Q: The target is a VapC family toxin from a type II toxin-antitoxin system of Ignavibacteriota, possibly just one domain: MSKILLDTHALLWFDQEPHRFSPKIRKILRSKAVTIFVSPVSLYELYQKQVIGKLPQAAGLVQNIDRRMIDYDFRYLPITARHAIRAASLDWDHRDPFDRLLVAQAMEDSCTIVTTDRRIHESGVPTLW

The starting design is a 79-residue minibinder: MEKKILEIMELLEELLAEQETAEDKLIAQMILAAVLAAFFEENPDGFDEEFTEEESERIGRSGRSVYRRLRRLTRRLRQ

Structure prediction before any mutation:
């Protein structure tokens, strides 16, 4: 059973611009053999950017997230102490705290991250795009 | 290093101990993300120190402030 964790932009694009995904990736994300996770890290990042005016299009997603998770059959991946501790100790010179938390969560829970971010690709965690 | 992270998680659990709904649990998780991100930005190299009493109180106040803002947002949408 494959576990996928969407990064913050991938979640937003799935909700609002699904054409950004290739047909192959869209097929994977809709497969019954795959469980798609979303982290509260990404939800907070979207909320923060929406509040400071940098991502107003995220308002609908953030405001309706529980319904969207049900409609998409996505699951939350809660932050645990193990995730936070690993994020703090990653042997990775990238210091963005949201990226470090997502990578740590994926490593601890054996998820592949759907992302276009080159730095996450370079972290050593499995990625998909 | 792990001691400060565990203290952050304990303080947030105490802050939200009165909250029981699934919505409150998600809000708590978003607050945890916010507090951890701030902590990592302030302590890029690590975790040798215990929080002072003032720092612990600040973390508690910040968590309550974020909680109230997130709660108002979700309530507005449900109206």
């Amino acid at each position: 059973m494959s576990k996928i964790l969407l990064d913050t932009h991938a979640l937003l694009w799935f909700d609002q611009e699904p054409h950004r995904f290739s047909p192959k990736i869209r097929k994977i994300l809709r497969s019954k053999a795959v469980t798609i996770f979303v982290s509260p890290v990404s939800l907070y990042e979207l909320y923060q950017k929406q509040v400071i005016g940098k991502l107003p299009q995220a308002a609908g997603l953030v405001q309706n997230i529980d319904r969207r998770m049900i409609d998409y059959d996505f699951r939350y991946l809660p932050i645990t102490a193990r995730h936070a501790i690993r994020a703090a100790s990653l042997d990775w010179d990238h210091r963005d705290p949201f990226d470090r938390l997502l990578v740590a969560q994926a490593m601890e829970d054996s998820c592949t991250i759907v992302t276009t971010d080159r730095r996450i690709h370079e972290s050593g965690v499995p990625t998909l795009w | 290093m792990e001691k400060k992270i565990l203290e952050i998680m304990e303080l947030l659990e105490e802050l939200l101990a009165e909250q029981e709904t699934a919505e409150d649990k998600l809000i708590a998780q978003m607050i945890l993300a916010a507090v951890l991100a701030a902590f990592f930005e302030e302590n890029p190299d690590g975790f040798d120190e215990e929080f002072t009493e003032e720092e612990s109180e600040r973390i508690g106040r910040s968590g309550r402030s974020v909680y109230r803002r997130l709660r108002r947002l979700t309530r507005r949408l449900r109206q």

Where do they meet?

A: Binder helix 1 lies by target Ala81, Ala84 and Ile85. Helix 2 runs from target Leu43 and Tyr44 past Ile79 to Pro97, Phe98 and Leu101, and helix 3 reaches target Tyr47 and Gln63. Every structure and binding verdict here is computed, not measured. Each trial edits the reference, the best binder so far.

Q: The first trial is Leu77→Phe, in helix 3. The leucine touches target Gln63. What happens?

A: Predicted affinity is about level, so the reference stays. Phenylalanine finds no lasting partner, suggesting the old contact contributes little.

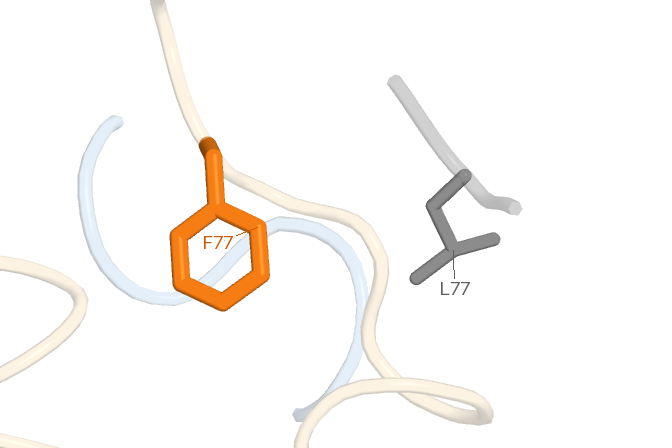
Leu77→Phe, with the old binder overlaid on the new pose and no target residue near enough to draw; close-ups show old side chains gray, new ones orange and target residues blue. Here and below, any dashes link polar atoms that lie close in one sampled model; some don't hold up in repeat predictions, and the text doesn't count them.

Q: Next come Glu2→Val, Ile31→Ala, Glu41→Leu and Leu73→Thr. Glu2 touches target Ile85, Glu41 target Pro97 and Leu73 target Tyr47, while Ile31 has no regular partner.

A: Predicted affinity rises sharply, and this becomes the reference. The partners are unchanged, though binder Leu70 adds target Tyr44. Greasy side chains probably suit the nonpolar Ile85 and Pro97 better than glutamates do, but no single edit can be credited.

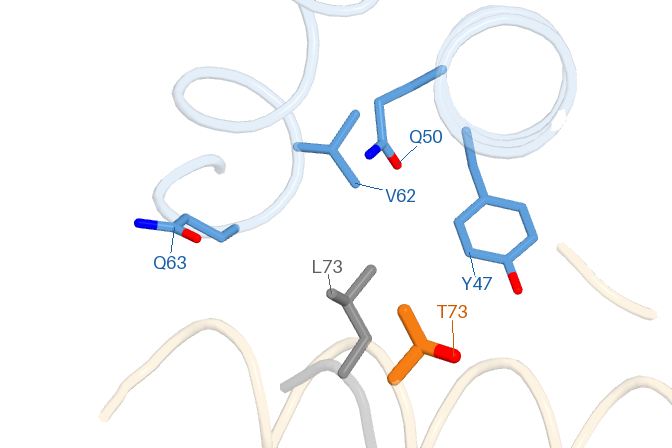
Leu73→Thr with target Tyr47, Gln50, Val62 and Gln63.

Q: What about Leu70→Lys with Arg78→Lys? Leu70 rests on target Tyr44 and Tyr47. Arg78 hydrogen-bonds to the target's Gln63 backbone and forms a salt bridge with its Asp66.

A: The pair ranks lower. Neither lysine holds a contact, and binder Thr73 and Leu77 lose theirs too. Helix 3 seems to loosen without its hydrophobic anchor and arginine's branched hydrogen-bonding tip.

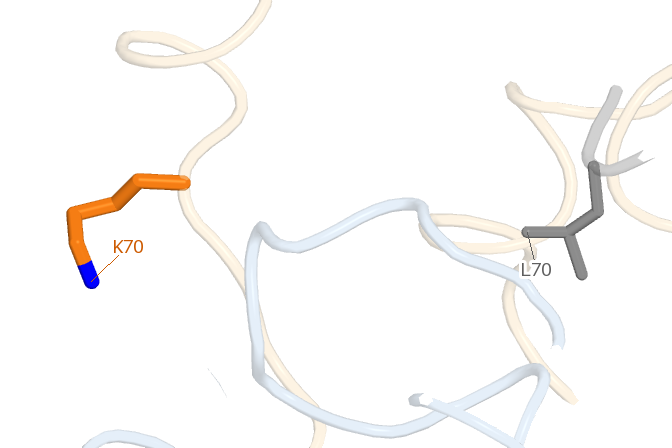
Leu70→Lys, with the old binder overlaid on the new pose and no target residue within drawing range.

Q: And Ile5→Met with Ala33→Leu? Ile5 sits against target Ala84 and Ile85, and Ala33 against target Val41.

A: The calculation strongly disfavors them. Met5 trades Ile85 for target Ala88, while Leu33 adds target Pro40, Tyr44 and Ile79. Binder Phe40 loses target Leu101, so the extra bulk may prop helix 2 away.

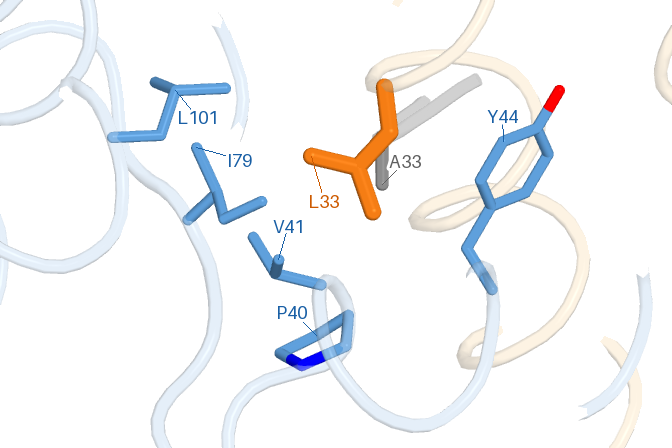
Ala33→Leu among target Pro40, Val41, Tyr44, Ile79 and Leu101.

Q: How does Leu70→Ile fare, where leucine meets target Tyr44 and Tyr47?

A: It is superior by the score and is carried forward. Isoleucine touches the same tyrosines. Its earlier branching may fit their rings more snugly, though the contacts show no difference.

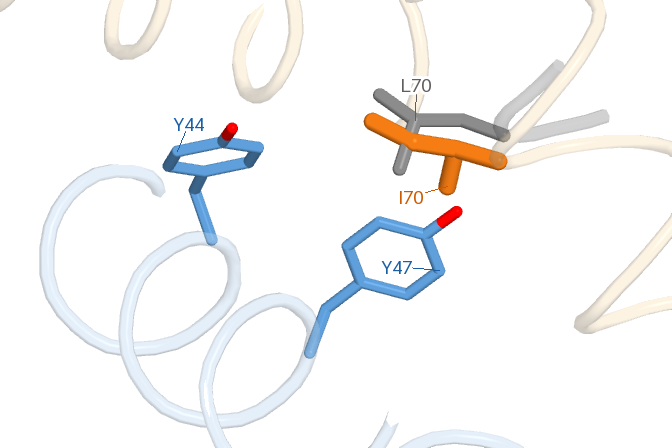
Leu70→Ile beside target Tyr44 and Tyr47.

Q: Now Leu6→Met, Ala33→Ile, Leu36→Val and Phe40→Tyr. On the target, Leu6 grazes Ala81 and Ile85, Ala33 meets Val41, Leu36 meets Ala84 and Leu101, and Phe40 nestles among Ala87, Ala88, Pro97 and Leu101.

A: Predicted affinity falls steeply. Met6 reaches target Ile85, Ile33 touches more of its surroundings, and Tyr40 hydrogen-bonds to the target's Ala88 backbone. But Val36 loses its partners and Tyr40 leaves Leu101. Lost hydrophobic packing or crowding at position 33 could be responsible.

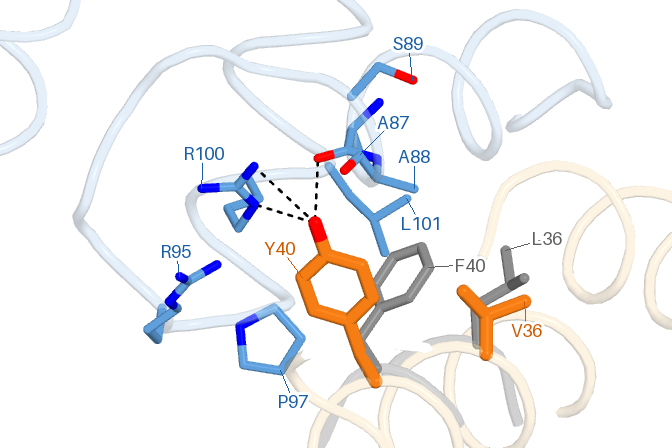
Phe40→Tyr and Leu36→Val with target residues including Ala87, Ala88, Pro97 and Leu101.

Q: What of Leu6→Phe, Leu26→Trp and Leu32→Glu? Leu6 brushes target Ala81 and Ile85, Leu26 contacts target Pro40, Leu43 and Tyr76, and Leu32 covers target Ile79.

A: This design is far less likely to bind, by the model, and has no reliable placement. Tryptophan may be too large, and glutamate puts charge against a nonpolar residue.

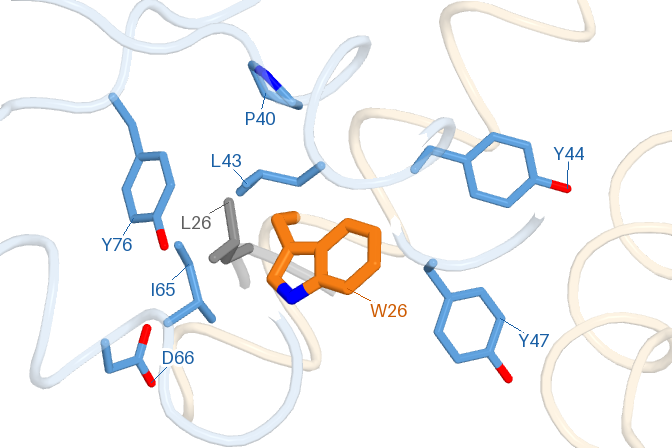
Leu26→Trp with target residues including Pro40, Leu43 and Tyr76.

Q: Lys3→Arg changes a helix 1 residue with no regular target contact. Does it matter?

A: It ranks about the same and is not kept. Arginine preserves the charge and likewise stays clear of the target.

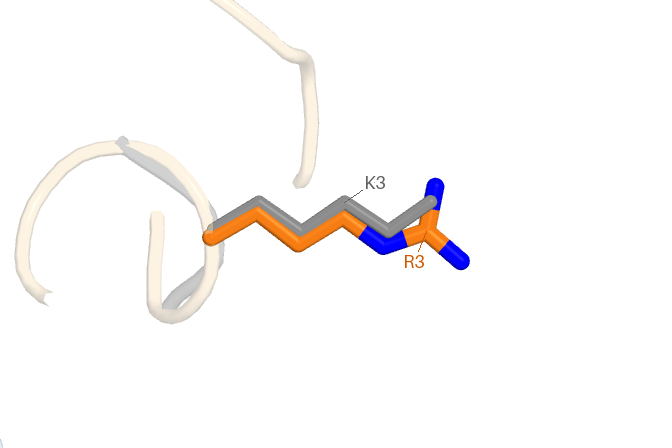
Lys3→Arg, with no target residue close enough to draw.

Q: And Ala34→Val, in helix 2, where alanine touches target Tyr44?

A: The calculation is essentially indifferent, so the reference stands. Valine keeps Tyr44. Binder Phe40 gains target Ala84 while binder Ala33 loses target Val41, perhaps an even trade.

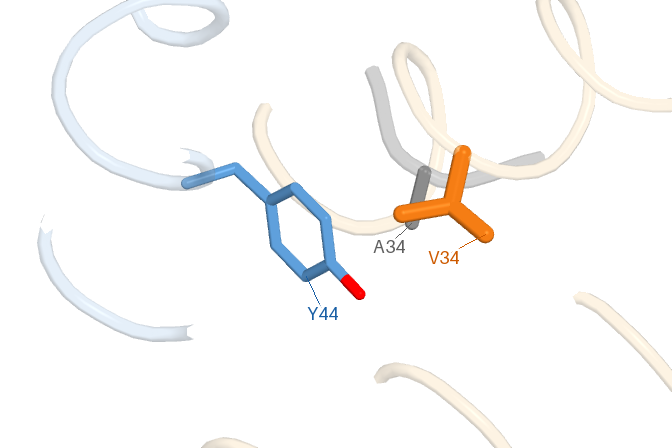
Ala34→Val beside target Tyr44.

Q: What does Ile70→Trp do, given that isoleucine lies on target Tyr44 and Tyr47?

A: Predicted affinity falls. Tryptophan keeps both and adds target Gln48 and Val51, but binder Met30 loses target Pro40. The large ring may shift neighboring packing, so touching more need not mean fitting better.

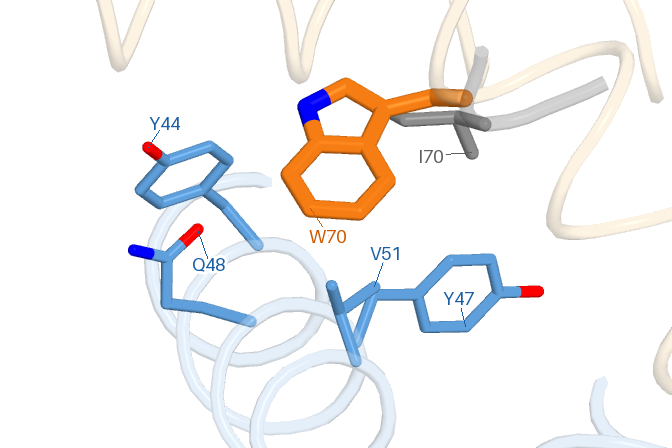
Ile70→Trp with target Tyr44, Tyr47, Gln48 and Val51.

Q: Next are Met30→Phe and Leu32→Trp. Met30 spans target Pro40, Leu43, Tyr44 and Tyr47, and Leu32 touches target Ile79.

A: They rank far lower, and the binding geometry becomes uncertain. A rigid ring may not follow the contours that flexible methionine does, although the tryptophan could also be responsible.

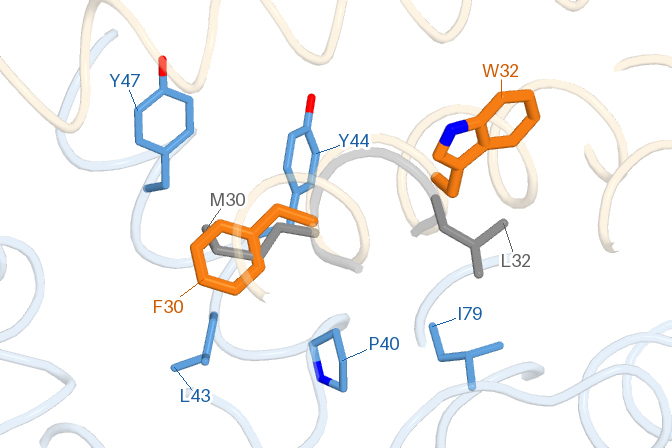
Met30→Phe and Leu32→Trp with target Pro40, Leu43, Tyr44, Tyr47 and Ile79.

Q: How about Leu26→Arg, Phe40→Gly and Arg69→Phe? Leu26 lies on target Pro40, Leu43 and Tyr76, Phe40 fills the target's pocket by Pro97 and Leu101, and Arg69 skims target Tyr47.

A: The result is much inferior by the score, with no trustworthy pose. Arginine brings charge to a greasy patch, while glycine would empty the pocket and weaken the helix.

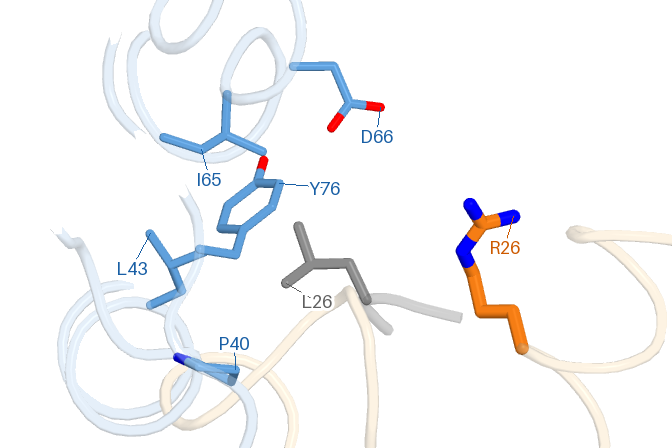
Leu26→Arg, overlaid on the reference pose, with target residues including Pro40, Leu43 and Tyr76.

Q: Then Gln29→Arg, Ala37→Leu and Phe40→Arg. Gln29 contacts target Pro40, Pro78 and Ile79, hydrogen-bonding to the Ile79 backbone. Ala37 faces target Pro97 and Phe98, next to Phe40's pocket.

A: Predicted affinity drops a long way, and the model cannot place the binder with confidence. Plausible causes are a lost hydrogen bond, crowding at position 37 and buried charge.

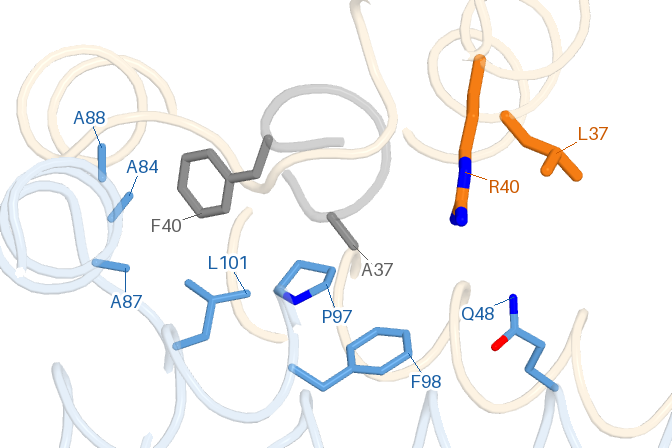
Phe40→Arg and Ala37→Leu, overlaid on the reference pose, with target residues including Pro97, Phe98 and Leu101.

Q: What follows from Val2→Asp, Ile5→Asp and Ala33→Ser? Val2 touches target Ile85, Ile5 target Ala84 and Ile85, and Ala33 target Val41.

A: They are heavily disfavored by the calculation. Serine keeps Val41, but both aspartates lose contact, and binder Met1 and Met9 shed contacts too. Charge probably peels helix 1 off this nonpolar surface.

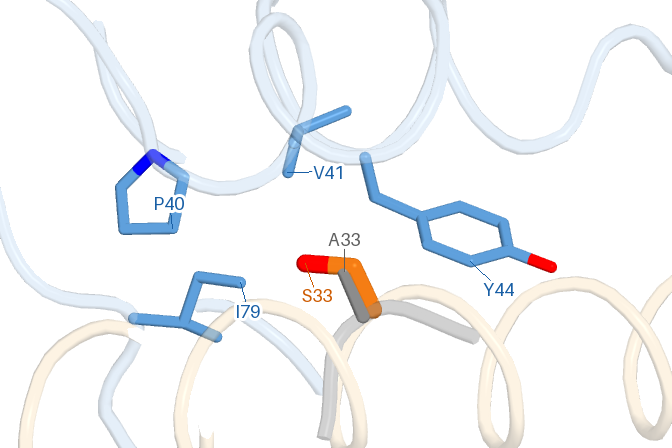
Ala33→Ser with target Pro40, Val41, Tyr44 and Ile79.

Q: Consider Leu26→Ile, Gln29→Ile, Leu32→Met and Ile70→Lys. Leu26 meets target Pro40, Leu43 and Tyr76, Gln29 and Leu32 meet target Ile79, and Ile70 meets target Tyr44 and Tyr47.

A: The variant ranks far lower and lacks a dependable pose. Isoleucine cannot make Gln29's side-chain hydrogen bond, and lysine likely suits the tyrosines poorly, but the effects cannot be separated.

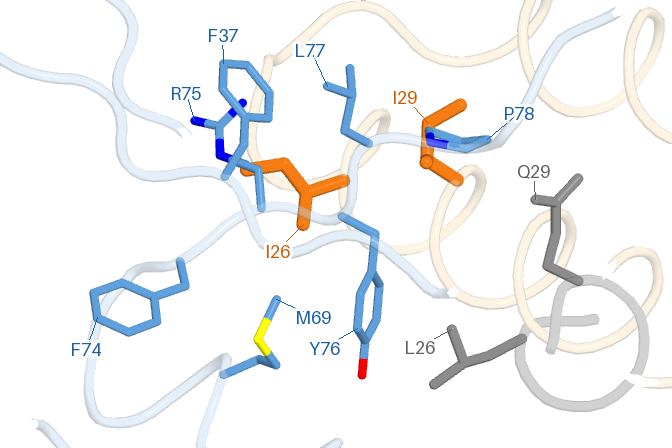
Leu26→Ile and Gln29→Ile, overlaid on the reference pose, with target residues including Phe74, Tyr76 and Pro78.

Q: And Ile5→Val, Glu23→Trp, Ala37→Pro and Arg76→Glu? Ile5 touches target Ala84 and Ile85, Glu23 sits near the like-charged target Asp66, Ala37 touches target Pro97 and Phe98, and Arg76 has no regular partner.

A: By the model, binding is much less likely, and no clear pose emerges. Proline is a natural suspect, since it would disrupt helix 2 within the interface.

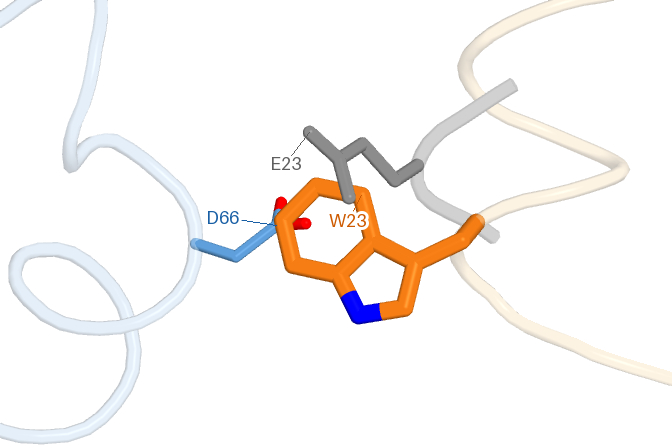
Glu23→Trp, overlaid on the reference pose, near target Asp66.

Q: What about Leu26→Tyr with Ala37→Leu? Leu26 rests on target Pro40, Leu43 and Tyr76, and Ala37 on target Pro97 and Phe98.

A: Predicted affinity falls sharply, leaving the placement unresolved. Both edits add bulk where the surfaces already meet, so either might obstruct seating.

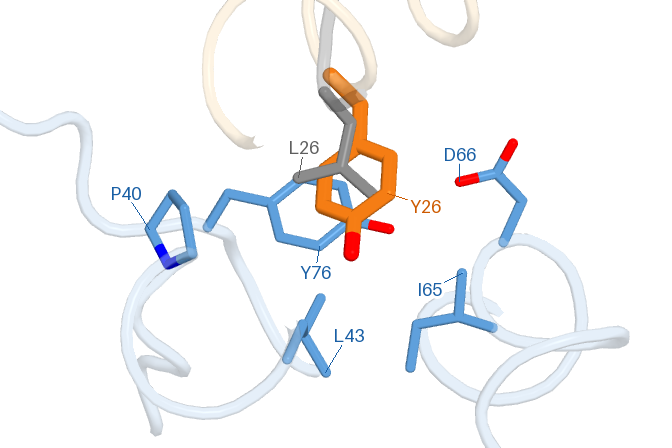
Leu26→Tyr with target Pro40, Leu43, Ile65, Asp66 and Tyr76.

Q: Now Glu7→Lys with Ala34→Val. Glu7 makes no regular target contact, and Ala34 touches target Tyr44.

A: The calculation favors this pair, which becomes the reference. Val34 keeps Tyr44 and Lys7 has no partner. Valine alone made no real difference, which points to the charge reversal or the combination, but the contacts do not explain the gain.

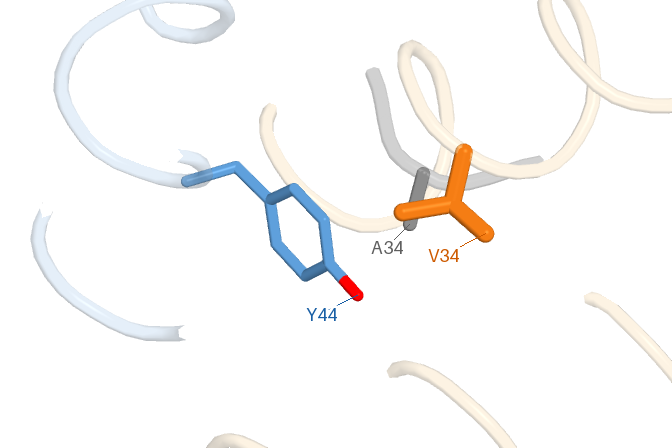
Ala34→Val next to target Tyr44.

Q: And Val2→Phe, Leu32→Tyr and Phe47→Asp? Val2 touches target Ile85 and Leu32 target Ile79, while the binder's loop residue Phe47 now has no stable contact.

A: Predicted affinity rises, and these edits are kept. Phe2 reaches target Ser89 as well as Ile85, Tyr32 stays on Ile79, and Asp47 remains free. Binder Leu6 and Met9 gain target Ile85 and Ala84 respectively. Helix 1 may be seated more fully, though no edit is isolated.

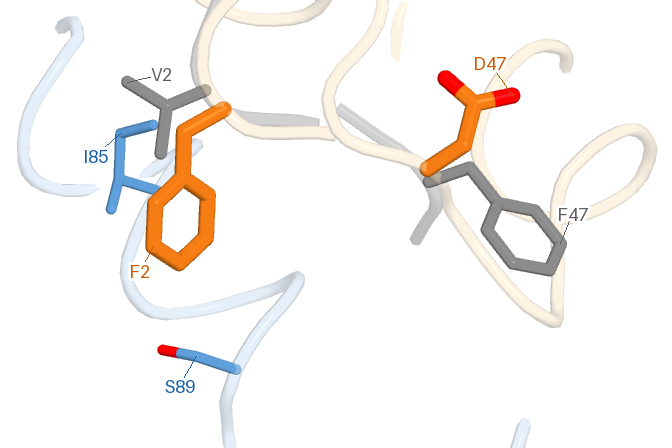
Val2→Phe and Phe47→Asp with target Ile85 and Ser89.

Q: Which design is best overall?

A: That last one, with predicted affinity far above the start and a confidently modelled interface: MFKKILKIMELLEELLAEQETAEDKLIAQMAYAVVLAAFFLENPDGDDEEFTEEESERIGRSGRSVYRRIRRTTRRLRQ

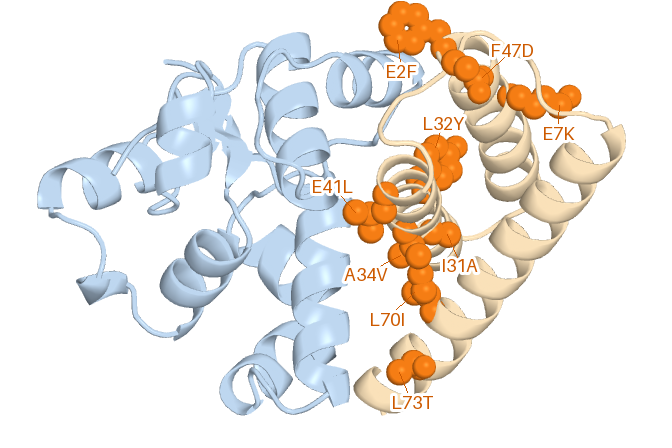
The whole final complex, with the target pale blue, the binder pale orange and side chains that differ from the start as orange spheres.

Q: So what does this target want from a binder?

A: The predictions favor a closely fitted, largely hydrophobic face, though most evidence comes from combined edits. Binder helix 2 carries the core: Leu26 and Met30 by target Leu43, Gln29 hydrogen-bonded to the target's Ile79 backbone, Leu36 and Phe40 against target Leu101, and Leu41 on target Pro97. Alanine appears to suit the tight positions 33 and 37, while position 32 accepts leucine or tyrosine.

On the flanks, the predictions favor nonpolar residues at binder positions 2 and 5 over target Ile85, isoleucine rather than leucine or tryptophan at 70 against target Tyr44, and Arg78 paired with target Asp66. They argue against charge on the greasy patches, extra bulk at 26, 30, 33 or 37, and proline or glycine within helix 2.